# Tuning a minibinder against a SnoaL-like protein

The target is a SnoaL-like domain-containing protein from Actinomycetes, paired here with a helical minibinder of 85 residues.

Target sequence: MHMSTTTDHPARLAGQASREAASGRRKDEWLALFADDACVEDPVGPSHFDPEGKGHRGLEAISRFYDMTIATTESLEFLITDSLVCGNENVTIGTIRSVVGGAQIDAEGVIIYRVNEEGKIASLRAFWEVERAMKTVRTL

Starting binder: MEELEKLIEELAKSKSKREAVRILVEMYQLVQENGEEWGFSPEDAREFLDELEKMLMGFFRFKISEIREFARKLLELLRKYVKKQ

Structure prediction before any mutation:
Amino acid sequence: MHMSTTTDHPARLAGQASREAASGRRKDEWLALFADDACVEDPVGPSHFDPEGKGHRGLEAISRFYDMTIATTESLEFLITDSLVCGNENVTIGTIRSVVGGAQIDAEGVIIYRVNEEGKIASLRAFWEVERAMKTVRTL
Amino acid sequence: MEELEKLIEELAKSKSKREAVRILVEMYQLVQENGEEWGFSPEDAREFLDELEKMLMGFFRFKISEIREFARKLLELLRKYVKKQ
């Protein structure tokens, strides 16, 4: 059983656009992809950037998340191995590879993008484990 | 253990985020590989690694001027662990 390869599904297109804008450091383009009340969780659950694990809700919080994370990388690459569409959600499987301060960190996991009826991202949830990513860290 | 202390001293003197990140990564690997041999309890090793993780994952926001005080914190932790032995 093979998933459809059409790239026109709204959730898959939104996920792709999100990754491309983030990789290109195009902040305004990236923010425009989100619904006004969207929530970003990356990683899902309590973490350094989200100690209570409640997510970054609303465009102002999402903008601060961008500034604290994406904006500070020297490079950001998404190494995607699979992409699934179910309902209004895209499940992207792969690795978020970031370079910061000359060190490469691989966050292997899953990113789930849910879109609303307008095709805007209502929810972005990245699942990866900090301890596991830290084991991948190496200097370049 | 001398190697770790040397890295902490180098961290205190680092002049750029890139240099600081490199040193932090090296410390992380060194503690992972040698903490038990050095006599760190599992709890103490986890505490030290947790501080390194917080700095590395939060590297994006801190100013390089804060690195000297962080290095002092790490040295204080290390000395505390040695005293427990």
């Amino acid at each position: 059983m093979h998933m459809s390869t059409t790239t026109d599904h709204p959730a898959r297109l939104a996920g792709q656009a999100s990754r491309e804008a983030a990789s290109g450091r195009r902040k305004d383009e990236w923010l425009a992809l989100f619904a006004d009340d969207a929530c970003v969780e990356d990683p899902v659950g309590p973490s350094h950037f989200d100690p209570e694990g409640k997510g970054h809700r609303g465009l102002e919080a999402i903008s601060r998340f961008y500034d604290m994370t994406i904006a500070t990388t020297e490079s950001l690459e998404f190494l995607i191995t699979d992409s699934l569409v179910c309902g209004n959600e895209n499940v992207t499987i792969g690795t978020i590879r970031s370079v910061v301060g000359g060190a490469q960190i691989d966050a292997e996991g899953v990113i789930i993008y849910r879109v609303n009826e307008e095709g805007k991202i209502a929810s972005l949830r990245a699942f990866w484990e900090v301890e596991r990513a830290m084991k991948t860290v190496r200097t370049l | 253990m001398e190697e770790l202390e040397k890295l902490i001293e180098e961290l205190a003197k680092s002049k750029s985020k890139r240099e600081a990140v490199r040193i932090l990564v090296e410390m992380y690997q060194l503690v992972q590989e040698n903490g038990e041999e050095w006599g760190f309890s599992p709890e103490d090793a986890r505490e030290f690694l947790d501080e390194l993780e917080k700095m590395l994952m939060g590297f994006f926001r801190f100013k390089i001027s804060e690195i000297r005080e962080f290095a002092r914190k790490l040295l204080e932790l290390l000395r505390k662990y040695v005293k427990k032995q």

The target's site combines loop aromatics (His48, Phe49, Trp128), nonpolar side chains (Met68, Val130, Met134, Val137) and charged groups (Glu74, Glu131, Lys135). The binder faces it with helices 2 and 3. All structures and outcomes here are computed predictions, with no binding measured.

## 1. Met57 to Phe

Problem: Is the binder weaker or stronger with Met57 to Phe?

Solution: Neither, by prediction. On helix 3, Met57 touches the target's His48 and Trp128, while Phe touches His48, Phe49 and Val130. Contacts lost by binder Val25, Glu53 and Arg61 may offset any gain. The starting design remains the current lead.

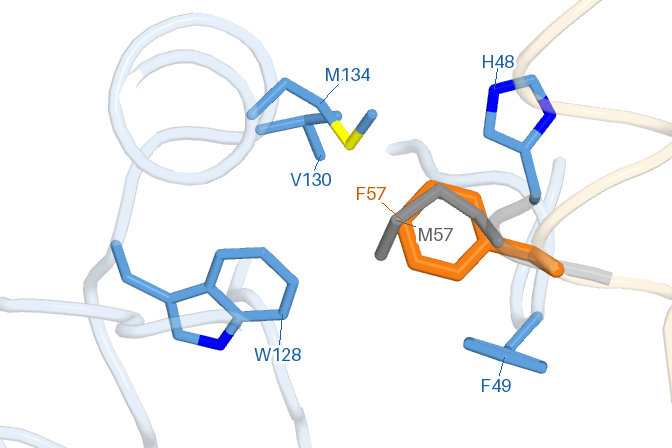
Met57 to Phe, with the old side chain gray, the new one orange, and target residues including His48, Phe49 and Trp128 blue. In every panel, a dashed line is a polar contact in that particular model; a bond that most other predictions lack is treated as absent in the text.

## 2. Gln29 to His and Gln32 to Asp

Problem: What do Gln29 to His and Gln32 to Asp do to binding?

Solution: Predicted binding becomes stronger. On helix 2, His29 keeps glutamine's hydrogen bond to the target's Val137 backbone and adds packing against that residue. Gln32 only grazes target Lys135, whereas the negative Asp forms a salt bridge with it. Either could help, and both carry forward.

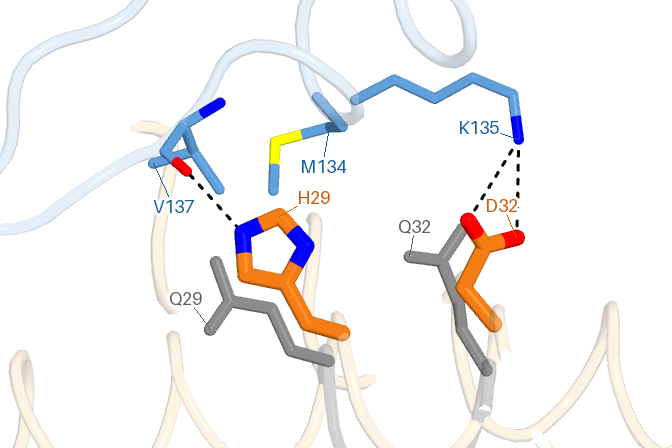
Gln29 to His and Gln32 to Asp beside target Met134, Lys135 and Val137.

## 3. Met57 to His and Arg61 to Phe

Problem: True or false: Met57 to His with Arg61 to Phe strengthens binding.

Solution: False; predicted binding gets far weaker. In the current lead, Met57 meets target His48, Phe49 and Trp128, and Arg61 meets Met68. The variant cannot be placed reliably, so its contacts are unknown. Polar histidine may suit that aromatic patch poorly, but either mutation could be responsible. Both are dropped.

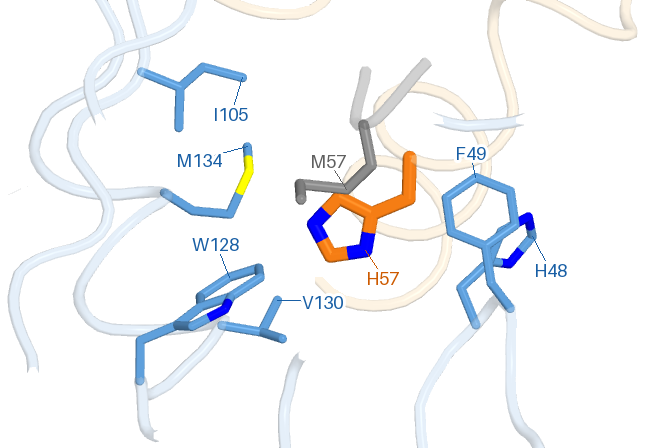
Met57 to His near target His48, Phe49 and Trp128.

## 4. Lys54 to His

Problem: Weaker or stronger: the binder with Lys54 to His?

Solution: Neither, as modelled. Both side chains rest against target His48 from helix 3, suggesting an even exchange. Lys54 stays.

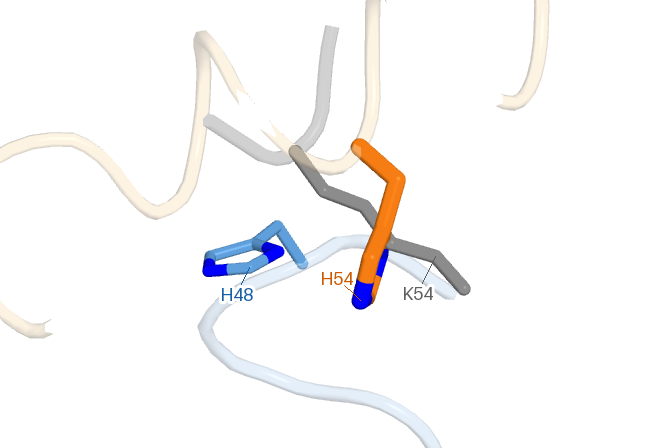
Lys54 to His beside target His48.

## 5. Gly58 to Phe

Problem: How does Gly58 to Phe affect binding?

Solution: Binding is predicted to strengthen. Glycine makes no lasting contact here, while the new ring reaches from helix 3 to target His48, Phe49 and Met68, probably burying more nonpolar surface. Binder Glu53 also gains a hydrogen bond to His48. This variant becomes the current lead.

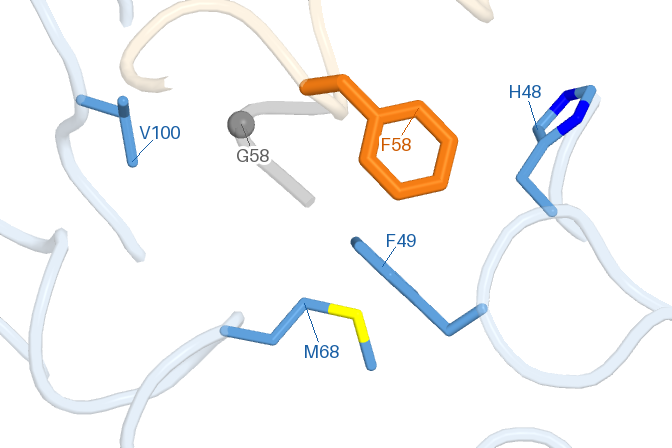
Gly58 to Phe with target His48, Phe49, Met68 and Val100.

## 6. Phe62 to Tyr

Problem: True or false: Phe62 to Tyr strengthens binding.

Solution: False; computed binding is essentially unchanged. Neither ring engages the target consistently from this binder loop, so the added hydroxyl has no evident partner there. Phe62 stays.

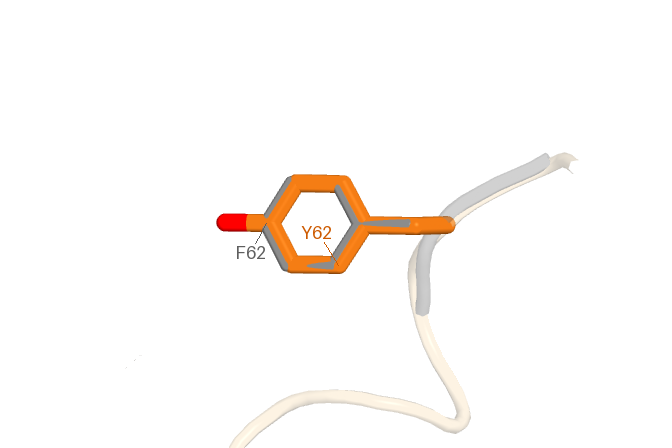
Phe62 to Tyr, with no target residue close enough to draw.

## 7. Lys54 to His alongside Phe58

Problem: With Phe58 in place, does Lys54 to His make binding weaker or stronger?

Solution: Neither, the prediction says. Lysine lies against target His48, while histidine only brushes it, so this contact seems to matter little. The current lead stands.

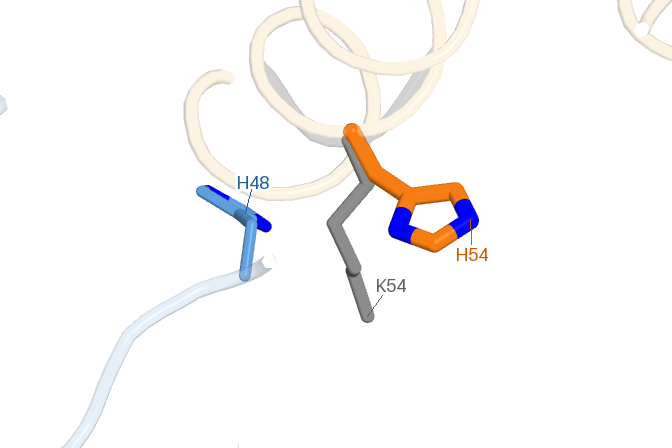
Lys54 to His next to target His48.

## 8. Val21 to Met

Problem: What consequence does Val21 to Met have for binding?

Solution: Modelled binding becomes stronger. From helix 2, valine touches target Gly101, and the longer, flexible methionine reaches Ala103 as well. Binder Leu56 also regains contact with target Met134. The extra packing plausibly explains the gain, and Met21 is kept.

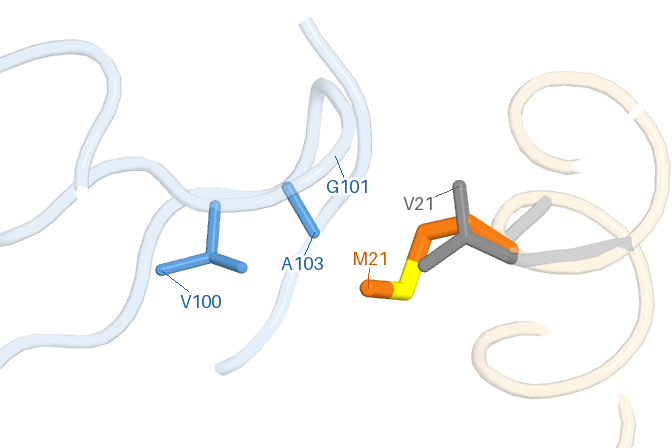
Val21 to Met beside target Val100, Gly101 and Ala103.

## 9. Arg46 to His and Phe60 to Leu

Problem: True or false: Arg46 to His with Phe60 to Leu strengthens binding.

Solution: False; predicted binding gets weaker. On helix 3, His46 loses arginine's salt bridge to target Glu131. Leu60 keeps phenylalanine's contact with target Thr72 but gives up Met68. Neither mutation supplies a replacement contact, which may explain the decline, and neither is kept.

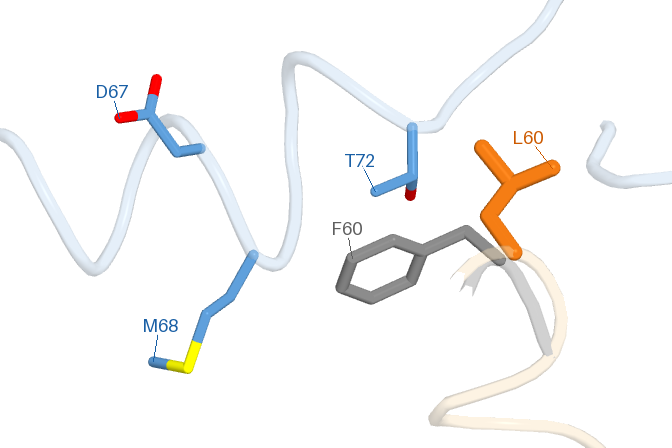
Phe60 to Leu near target Asp67, Met68 and Thr72.

## 10. Asp50 to Ser and Met57 to Phe

Problem: Weaker or stronger: the binder with Asp50 to Ser and Met57 to Phe?

Solution: Stronger, by prediction. Phe57 retains methionine's contacts with target His48 and Phe49 and adds Val130 and Met134. Earlier on helix 3, Ser50 skims His48, where Asp made no stable contact. Phe57 alone was neutral in the starting design, so the gain may depend on Ser50 or on mutations adopted since. Both join the current lead.

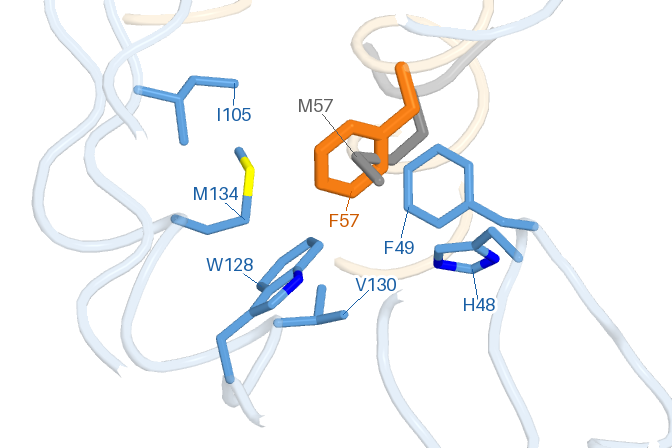
Met57 to Phe among target His48, Phe49, Val130 and Met134.

## 11. Arg18 to Lys and Arg22 to Glu

Problem: What do Arg18 to Lys and Arg22 to Glu do to binding?

Solution: Predicted binding hardly changes. On helix 2, Lys18 loses arginine's salt bridge to target Glu74 and its packing against Gly101 and Gly102. Binder position 22 touches target Thr139 with either charge. The lost contacts appear dispensable, but both arginines stay.

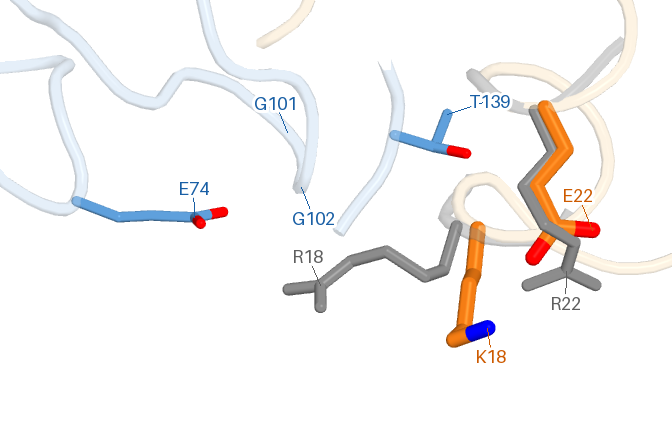
Arg18 to Lys and Arg22 to Glu with target Glu74, Gly101, Gly102 and Thr139.

## 12. Leu56 to Val and Phe60 to Asn

Problem: True or false: Leu56 to Val with Phe60 to Asn strengthens binding.

Solution: True, modelled binding improves. Leu56 only grazes target Val100 and Met134, whereas Val56 settles against Met134. Asn60 trades packing on target Met68 and Thr72 for hydrogen bonds to the Thr72 backbone and Glu74, while binder Arg18 lets go of Glu74. An amide may suit these polar groups better, though its effect is not isolated. Both carry forward.

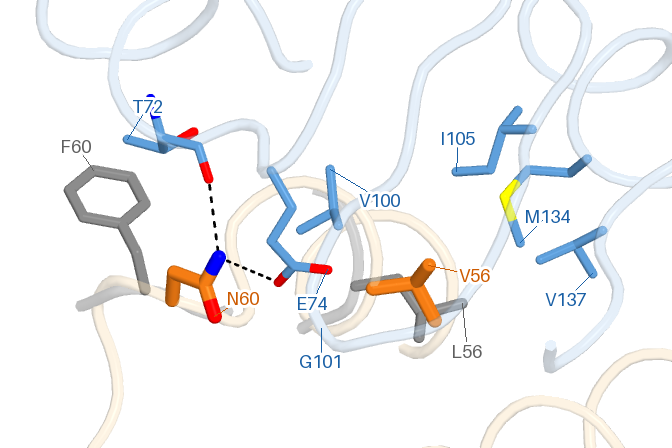
Leu56 to Val and Phe60 to Asn near target Thr72, Glu74 and Met134.

## 13. Tyr28 to Leu and Ser50 to His

Problem: Is the binder weaker or stronger with Tyr28 to Leu and Ser50 to His?

Solution: Weaker, as computed. Leu28, on helix 2, still meets target Met134, and His50 engages target His48 more fully than serine. However, binder Arg46 loses target Glu131, and binder Lys54 loses His48. Removing the ring or adding bulk at position 50 may disturb the fit. Both are discarded.

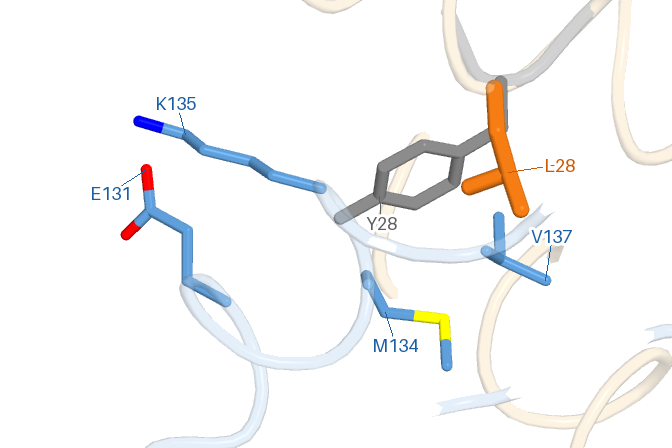
Tyr28 to Leu beside target Glu131, Met134, Lys135 and Val137.

## 14. Arg46 to Lys and Val56 to Ile

Problem: How do Arg46 to Lys and Val56 to Ile affect binding?

Solution: Binding is expected to stay about the same. Ile56 contacts target Met134 as valine does. Lys46 loses the salt bridge to target Glu131, suggesting that this loss alone does not explain variants 9 and 13. The current lead stands.

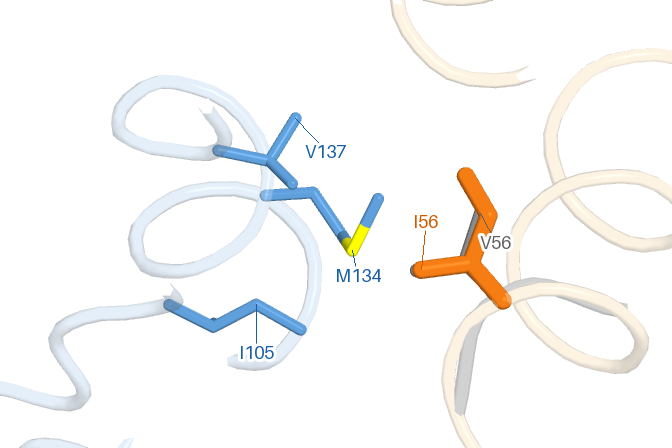
Val56 to Ile with target Ile105, Met134 and Val137.

## 15. Arg18 to Tyr

Problem: True or false: Arg18 to Tyr strengthens binding.

Solution: False; predicted binding is essentially unchanged. Arg18 now hydrogen-bonds to the backbone of target Leu140, a residue tyrosine only brushes. That bond at the chain's end probably contributes little. Arg18 stays.

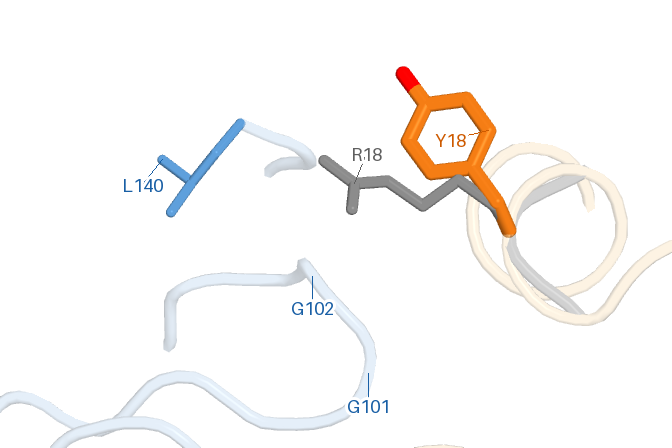
Arg18 to Tyr near target Gly101, Gly102 and Leu140.

## 16. Tyr28 to Phe and Arg61 to Ile

Problem: Weaker or stronger: the binder with Tyr28 to Phe and Arg61 to Ile?

Solution: Neither, as modelled. Phe28 keeps a ring against target Met134, suggesting the hydroxyl is optional. Ile61 makes fuller contact with target Met68 than arginine does, while binder Glu53 loses target Val130. Neither mutation is adopted.

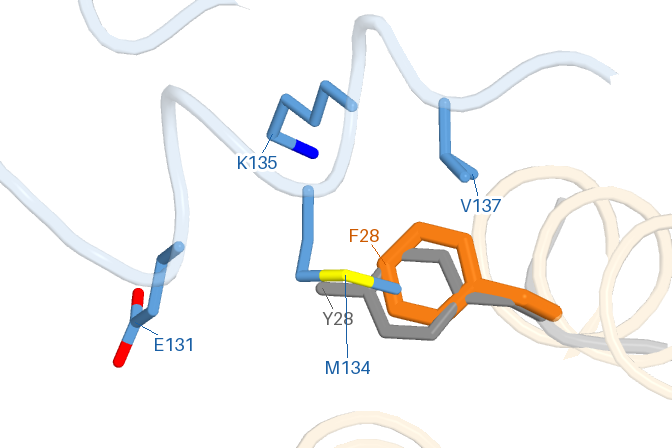
Tyr28 to Phe beside target Glu131, Met134, Lys135 and Val137.

## What this target wants

Variant 12 is the best design, with a confidently modelled interface and far better predicted binding than the start. It carries Met21, His29, Asp32, Ser50, Val56, Phe57, Phe58 and Asn60.

Final binder: MEELEKLIEELAKSKSKREAMRILVEMYHLVDENGEEWGFSPEDAREFLSELEKMVFFFNRFKISEIREFARKLLELLRKYVKKQ

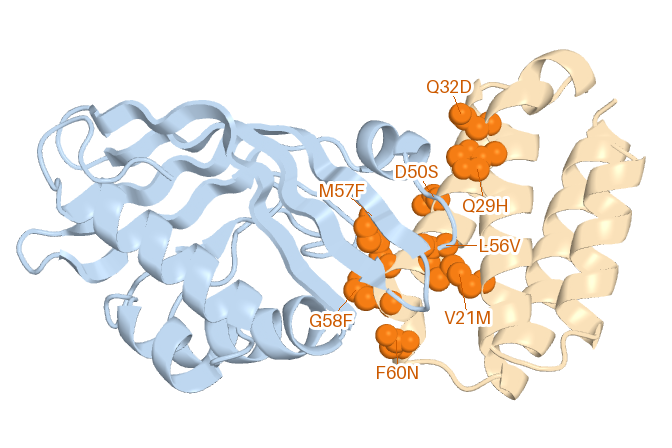
The final complex, with the target pale blue, the binder pale orange, and side chains that differ from the start as orange spheres.

On binder helix 3, the predictions favor aromatic rings at 57 and 58, covering the target's patch around His48, Phe49, Met68 and Trp128. Beside them, they favor a branched nonpolar residue at 56 for target Met134 and a hydrogen-bonding amide at 60 for Thr72 and Glu74.

On helix 2, they favor a long nonpolar side chain at 21 reaching target Ala103, a ring at 28 against Met134, a hydrogen-bonding group at 29 for the Val137 backbone, and an acid at 32 facing Lys135. Only Phe58 and Met21 show their predicted benefit as single mutations; the other preferences are inferred from pairs.

Binder positions 18, 22, 54 and 62 tolerate the substitutions tried without predicted gain. The combinations to avoid, according to the predictions, are His46 with Leu60, Leu28 with His50 and, above all, His57 with Phe61.